# Editing a minibinder against a predicted bacterial oxidoreductase

The target is a predicted oxidoreductase from bacteria, possibly one domain of it: MPEQTPAPVPAPASVPAPVPAADSYPLGRGRVHRIGYGAMQLAGDNVFGPPRDRDEALRVLRAAVGAGVDHLDTAQYYGPGVVNELIREALHPYPAGLAIVSKVAARRDEHGAVLPFDEPHQLRQGIEENLTSLGTDRLAAVNLRLVDRTAPPGPRFDAQVAELVRAREEGLIEGVGLSNITRAHLLRALEQTDVACVQNLFNLADQSSLDVLRECTGRGIAFVPFCPLGWPRGVQNRIMSSPAVAGVAARLQATPAQVALAWLLDLAPNILLIPGTRTRAHLAENLATSTVRLDAAARAELARHFPPPTEA

The starting binder has 65 residues: MIEFKSEKEKKKFEKLRKKYFKKFLKVMEKRDGLTLKTASKETLERYYENQLEFAIEFHGFFSNE

Modelled complex:
Amino acid sequence: MPEQTPAPVPAPASVPAPVPAADSYPLGRGRVHRIGYGAMQLAGDNVFGPPRDRDEALRVLRAAVGAGVDHLDTAQYYGPGVVNELIREALHPYPAGLAIVSKVAARRDEHGAVLPFDEPHQLRQGIEENLTSLGTDRLAAVNLRLVDRTAPPGPRFDAQVAELVRAREEGLIEGVGLSNITRAHLLRALEQTDVACVQNLFNLADQSSLDVLRECTGRGIAFVPFCPLGWPRGVQNRIMSSPAVAGVAARLQATPAQVALAWLLDLAPNILLIPGTRTRAHLAENLATSTVRLDAAARAELARHFPPPTEA
Amino acid sequence: MIEFKSEKEKKKFEKLRKKYFKKFLKVMEKRDGLTLKTASKETLERYYENQLEFAIEFHGFFSNE
């Protein structure tokens, strides 16, 4: 990848600035800008039912793509179906180069319970539900989101991966992805197939997937932090109210959220962000993260307050 | 660390979690062939934590927004 000489990107006044092309990484059959959009929050409360403000949800999606976002993250079980239908309404026909990544292995029942849906025939049904609700015949990738990451990889996992390989061979997805996995799961899947991306919990306060991140970086696999600003509220507060984060934010004239997101981008070139929001104002803030430049002092201060796990 | 805005919010979450865990356990028992009588304590704790991860991920109770 060509090395870009750092230059400041002006902060947007009131609308999202375009994402610089130099901050990109391979995903699916193309490349994406490293700051994408996660659509989970566009559903109603508890990621269930319709959005609080449907018109704003549509505007956020259109503003993201209009600002150059080319990586959308979703799942058919957001709503269920609600988020995919919003994406379709806002953006179809999809621009060339828009990478839509979804996930399978869960469903919502009529009362909002999130339940496993992870047998091979159910994974296939999940892929088909995504294609139908999005109104497309192909996705950039689908993540197999494990129900239980603590169970070691075995024949069940192998069969789940094989089903996604079959979906790729049939042209339904461009890449096989994994989510909520351990390093052992990644290495086992790589015995069967290339892996396009891994989406795992990772943020300043929880760096337990650092070994997975390192494996992805060494192999050229995209790594997508979920809950990048922390979740639930207590974890978010620990990050957002940290004196270290606040101090770096004040010095760099950035928000605490932008510091946390910039920290992720700075860890490795293969990190792709999918911060979500319900509003165009927060969208603009997230996209402006591309202008935040962490220096060595900022990195050192954050590492002191949020140290990485000790290697075994 | 789960922080609730109020005791009312906590009770609402706990009621929903019990209901959803019963459904989750039924699916896992069918999938894995285990029951409450035959599963080890460690297995039941694992199922409970798996359901908790889903519950935390999807419930707006924990949002600062």

The site combines a nonpolar patch (target Val114, Leu115, Pro116, Val147), a region around target Tyr77, and a segment bearing target Trp231, Pro232 and Arg233, with charged side chains among them. The binder meets it with two helices and its terminal loops. None of these binders has been made or assayed; all structures and outcomes are computed.

Each candidate is built on the best design so far, the incumbent, and compared with it. Edits always refer to the binder.

1. The edits p.Phe4Met and p.Ser63Asn replace a loop phenylalanine without steady target contact and a loop serine resting on target Trp231. With both engineered in, the target is predicted to find the binder a looser partner. Asn63 only grazes target Arg278, and binder Glu3 and Lys5 lose contacts, suggesting that both ends loosen.

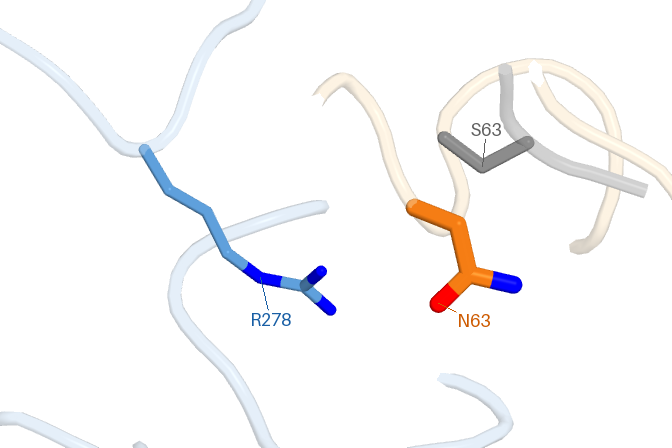
The edit p.Ser63Asn near target Arg278, with the old side chain overlaid in gray, the new in orange and the target in blue. Each close-up shows one of several predicted models, with close polar atoms joined by dashes; only those that persist from model to model count as bonds in the text.

2. The edit p.Arg31Lys alters a first-helix arginine that salt-bridges target Asp118 and lies against target Arg156; p.Phe61Arg alters a loop residue whose backbone hydrogen-bonds to target Arg233. In this variant, modelled recognition is poorer than in the incumbent. Lys31 pairs with target Asp118 and Glu119 but loses the packing, Arg61 loses the hydrogen bond, and the binder shifts. Either edit could be responsible.

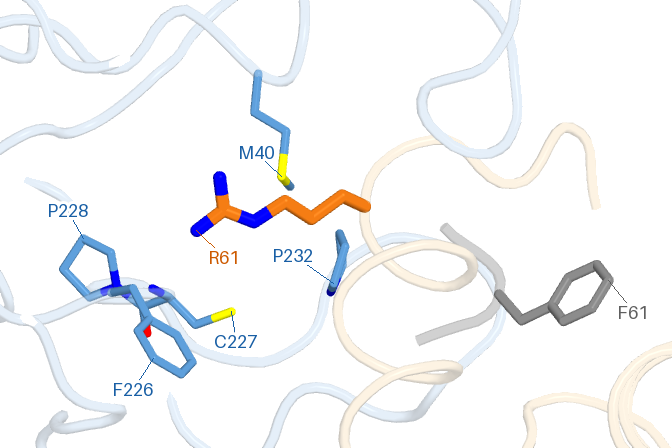
The edit p.Phe61Arg, overlaid near target Met40, Phe226 and Pro232.

3. The edit p.Tyr20Phe removes a first-helix hydroxyl bonded to the backbone of target His111; p.Phe58His changes a second-helix ring lying among target Met40, Val47, Tyr77, Tyr78 and Val114. The computed interaction is essentially unaffected, so the incumbent stays. Phe20 still covers target Gly112 and Ala113. His58 packs less widely, perhaps compensated by a hydrogen bond from its backbone to target Arg108.

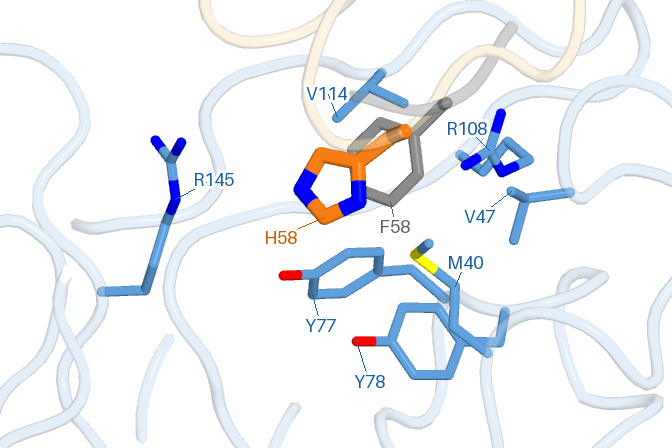
The edit p.Phe58His with target Tyr77, Arg108 and Val114.

4. The edits p.Ile2Leu and p.Ile56Leu reshape a loop residue that grazes target Pro232 and a second-helix residue that rests on it. They leave predicted affinity about as it is. Leu2 settles against that proline while Leu56 turns to target Trp231, plausibly an even exchange of nonpolar contact.

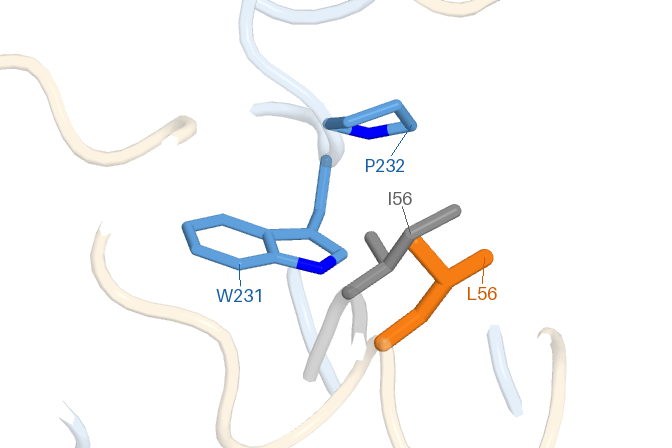
The edit p.Ile56Leu with target Trp231 and Pro232.

5. The edit p.Phe24Trp enlarges a first-helix ring on target Pro116 and Val147; p.Asn64Asp changes a tail residue brushing target Arg233. Carrying both, the binder is expected to attach more firmly, and it becomes the incumbent. Trp24 also reaches target Val114 and Leu115, whereas Asp64 has no steady partner. Fuller coverage of the nonpolar patch by the indole is the likely reason, though the edits are not separated.

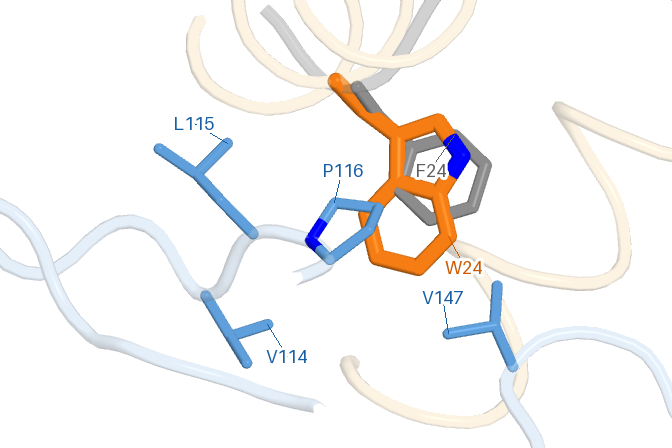
The edit p.Phe24Trp with target Val114, Leu115, Pro116 and Val147.

6. The edits p.Ile2Leu and p.Phe62Tyr change loop residues now resting on target Pro232 and Asn46, respectively. Following them, the modelled complex is about equally stable. Leu2 keeps its contact, and Tyr62 hydrogen-bonds to target Arg278 and the backbone of target Gln41 and Ala43. The cost of desolvating these groups, or the lost bonds from binder Glu3 and Glu9 to target Arg233, may cancel the gain.

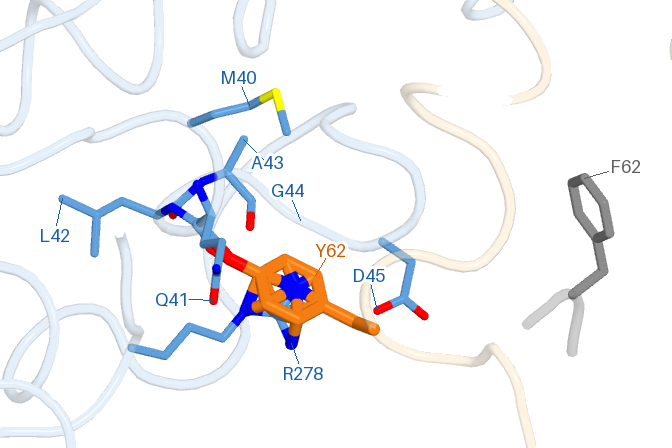
The edit p.Phe62Tyr, overlaid near target Gln41, Ala43 and Arg278.

7. The edits p.Tyr20Phe and p.Phe58His return, with Tyr20 still bonded to target His111 and Phe58 now also touching target Arg108. With these engineered in, the target is predicted to find the binder a tighter partner, and the candidate becomes the incumbent. Phe20 keeps its packing without the bond. His58 lies against target Val47 and Tyr77 and hydrogen-bonds to target Arg108 through its side chain, while the backbone of binder His59 bonds to target Trp231. The pair was neutral before, so Trp24 and Asp64 may supply a setting that suits the imidazole.

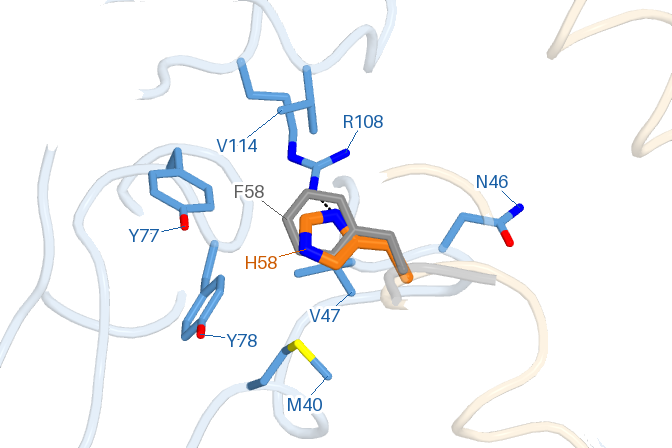
The edit p.Phe58His with target Val47, Tyr77 and Arg108.

8. The edit p.Phe20Trp enlarges the ring on target Gly112 and Ala113; p.Phe62Thr removes one now lying against target Gln41, Asn46 and Arg278. Predicted recognition is poorer than in the incumbent. Trp20 adds target Val114, but Thr62 scarcely reaches the target and binder His58 loses its hydrogen bond. The larger ring may disturb its surroundings, although neither edit is isolated.

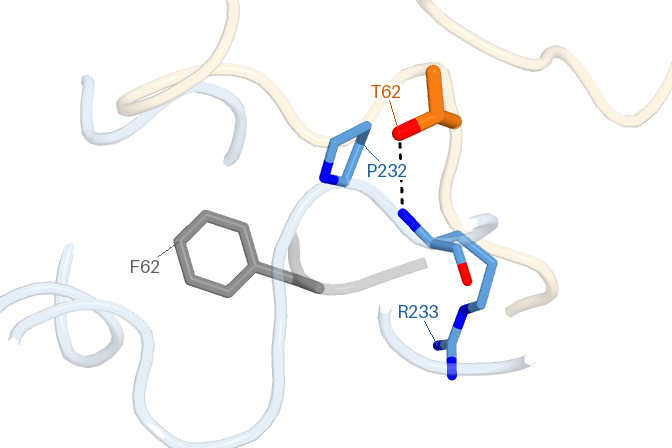
The edit p.Phe62Thr, overlaid near target Pro232 and Arg233.

9. The edit p.Glu53Met replaces a second-helix glutamate skimming target Arg145 and Asn180; p.Phe62Asn removes the same loop ring from target Gln41, Asn46 and Arg278. The computed interaction suffers. Met53 meets target Trp231, Asn62 moves to target Pro232 and Arg233, and binder His59 loses its backbone bond. Rearranging the tail may cost more than the new contacts return.

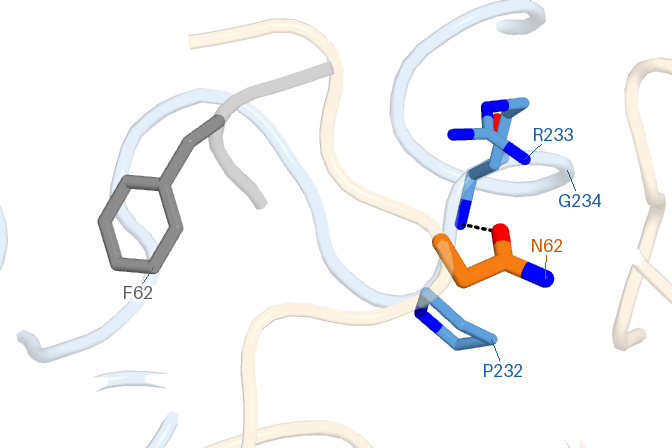
The edit p.Phe62Asn, overlaid near target Pro232, Arg233 and Gly234.

10. The edit p.Glu14Met changes a first-helix residue with no steady partner; p.Phe62Asp puts a carboxylate in place of the ring beside target Arg278. Predicted affinity stays about as it is. Met14 remains uninvolved, and Asp62 only brushes target Asp45, Arg52 and Arg278. The ring thus appears dispensable when the remaining interface holds.

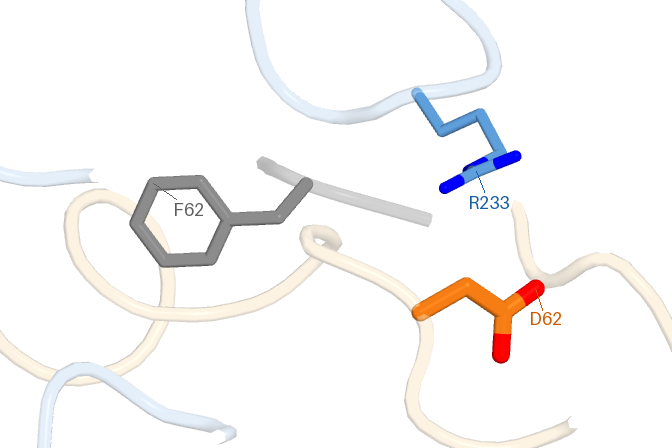
The edit p.Phe62Asp, overlaid near target Arg233.

11. The edits p.Glu53Met and p.Ile56Leu replace the glutamate near target Arg145 and the isoleucine on target Pro232. Carrying them, the binder is expected to attach with similar firmness. Met53 lies against target Asn180 and Phe226, and Leu56 against target Trp231, but binder positions 56 and 59 lose their backbone bonds to that tryptophan. Gains and losses seem to balance.

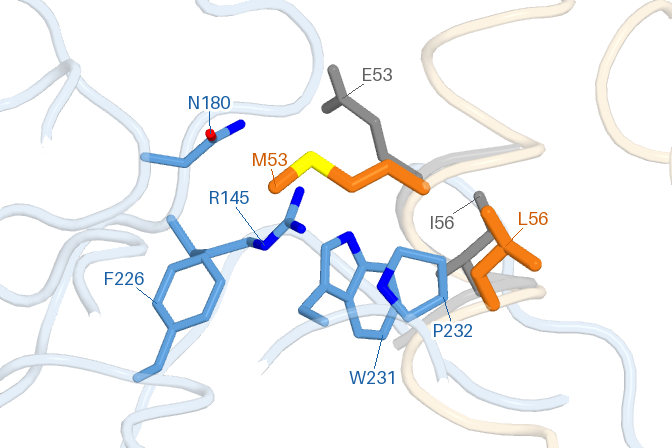
The edits p.Glu53Met and p.Ile56Leu with target Asn180, Phe226 and Trp231.

12. The edit p.Glu49Lys reverses a second-helix charge without steady target contact; p.Ile56Leu again alters the residue on target Pro232. Following both, the modelled complex is about equally stable. Lys49 only grazes target Thr150, probably too peripheral to matter, and Leu56 gives up its packing but keeps its backbone bond.

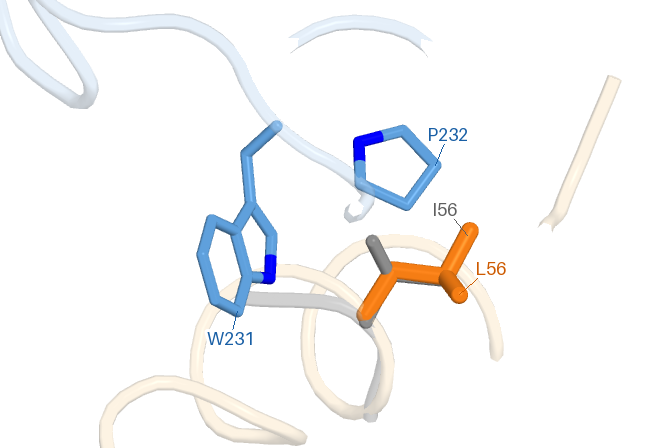
The edit p.Ile56Leu with target Trp231 and Pro232.

13. The edit p.Phe4Leu changes a loop residue now brushing target Arg233; p.Val27Ala trims a first-helix valine on target Leu115 and Pro116. The target is predicted to find this binder a looser partner. Ala27 reaches only the proline, Leu4 has no steady contact, and binder Ile2 and Glu9 lose their partners. Thinner coverage of the patch and a displaced amino terminus may both contribute.

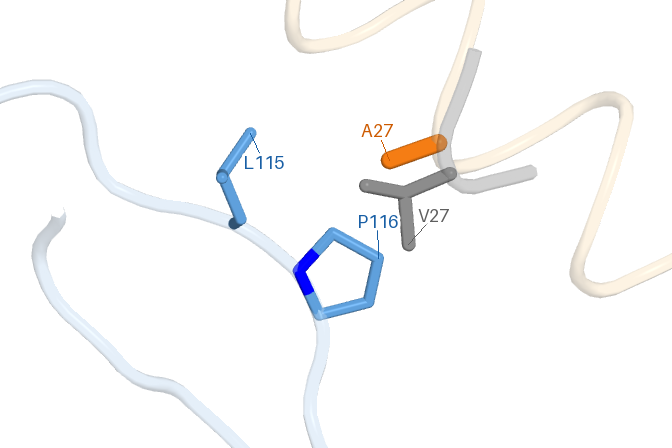
The edit p.Val27Ala with target Leu115 and Pro116.

14. The edits p.Met28Lys and p.Arg31Tyr replace a first-helix methionine on target Pro116 and the arginine paired with target Asp118. Modelled recognition is far poorer than in the incumbent. Lys28 sits near the positive charge of target Arg156, Tyr31 trades the salt bridge for contacts with target Glu119 and Gln122, and the binder shifts. Repulsion and lost charge pairing probably combine.

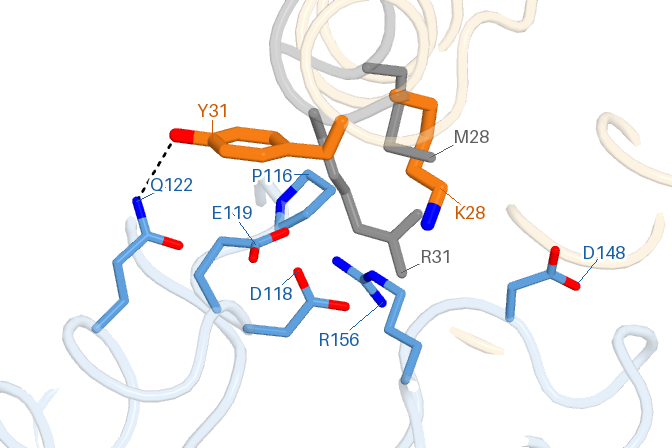
The edits p.Met28Lys and p.Arg31Tyr with target Pro116, Asp118 and Arg156.

15. The edit p.Lys23Leu removes a first-helix salt bridge to target Asp109; p.Phe54Lys replaces a second-helix ring seated among target Tyr77, Ala106, Val114 and Arg145. The predicted interaction suffers greatly. The binder cannot be placed reliably, so its new contacts are unknown. Burying a lysine beside an arginine is a plausible cause, as is the missing salt bridge.

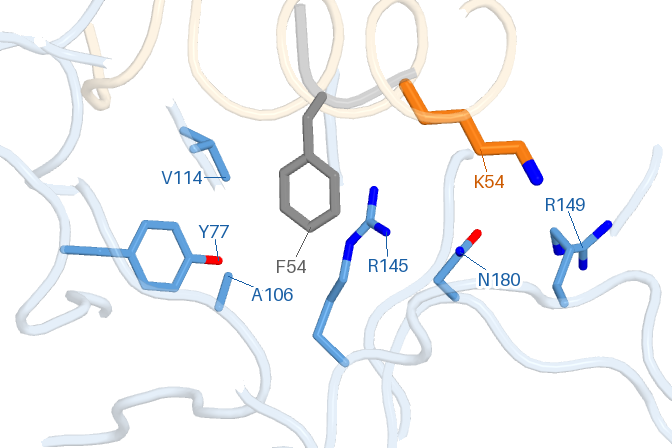
The edit p.Phe54Lys, laid onto the incumbent's pose near target Tyr77, Val114 and Arg145.

16. The edit p.Lys5Glu reverses a loop charge beside target Arg233; p.His59Asn changes the loop residue whose backbone bonds to target Trp231. Together they weaken predicted affinity. Glu5 pairs with that arginine, but binder Glu9 stops doing so, and Asn59 bonds to target Arg108 instead of the tryptophan. Binder Ile56 and His58 also lose packing, so one salt bridge may merely replace another while the second helix loosens.

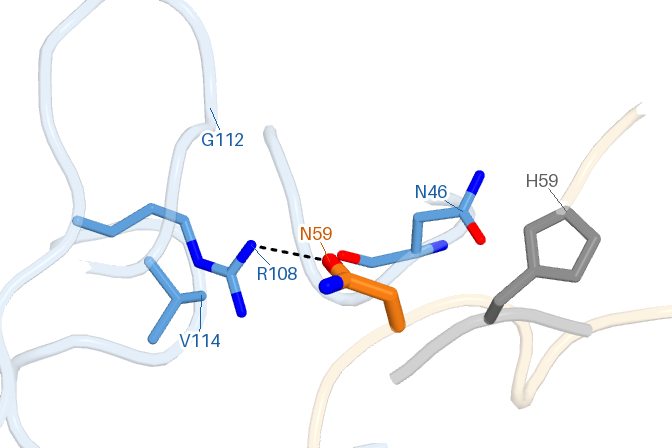
The edit p.His59Asn with target Asn46, Arg108 and Val114.

17. The edits p.Lys23Tyr and p.Phe62Tyr replace the lysine paired with target Asp109 and the ring on target Gln41, Asn46 and Arg278. Carrying them, the binder is expected to attach less firmly. Tyr23 hydrogen-bonds to target His111, and Tyr62 moves to target Trp231. These contacts probably fail to repay the lost salt bridge and the hydrogen bonds surrendered by binder His58 and His59.

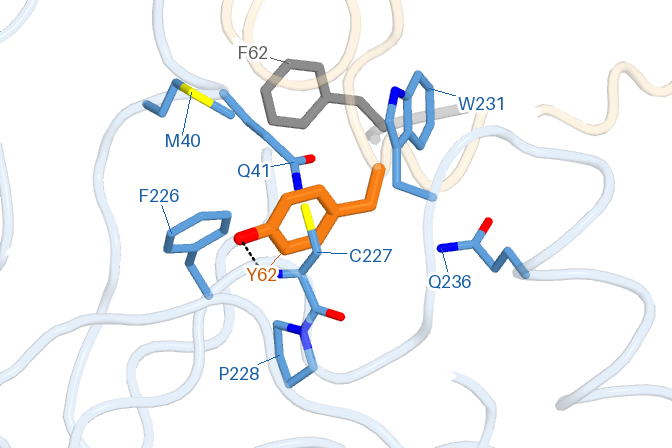
The edit p.Phe62Tyr, overlaid near target Gln41, Phe226 and Trp231.

The best design is candidate 7, carrying p.Tyr20Phe, p.Phe24Trp, p.Phe58His and p.Asn64Asp. It is predicted to be far better than the start, with a confidently modelled interface: MIEFKSEKEKKKFEKLRKKFFKKWLKVMEKRDGLTLKTASKETLERYYENQLEFAIEHHGFFSDE

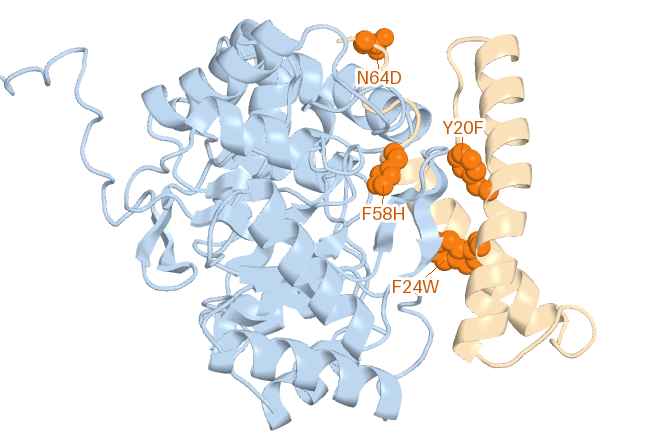
The final complex, with the target pale blue, the binder pale orange and the changed side chains as orange spheres.

The predictions favor broad coverage of the target's nonpolar patch, with tryptophan at binder position 24 supported by Phe20, Val27 and Met28. Near target Tyr77, they favor an aromatic ring at binder position 54 and, once Trp24 and Asp64 are present, a histidine at 58 that can bond to target Arg108. Complementary charges surround this core: binder Lys23, Arg31, Asp32, Arg46 and Glu57 pair with target Asp109, Asp118, Arg156, Asp148 and Arg145, respectively.

Binder positions 2 and 56 tolerate leucine, and added hydrogen bonds at 62 bring no predicted gain. The predictions disfavor lysine at 28 or 54, a smaller side chain at 27, replacement of Lys23 or Arg31, and often edits that displace the terminal loops. Because all edits come in pairs, each preference at a single position remains an inference.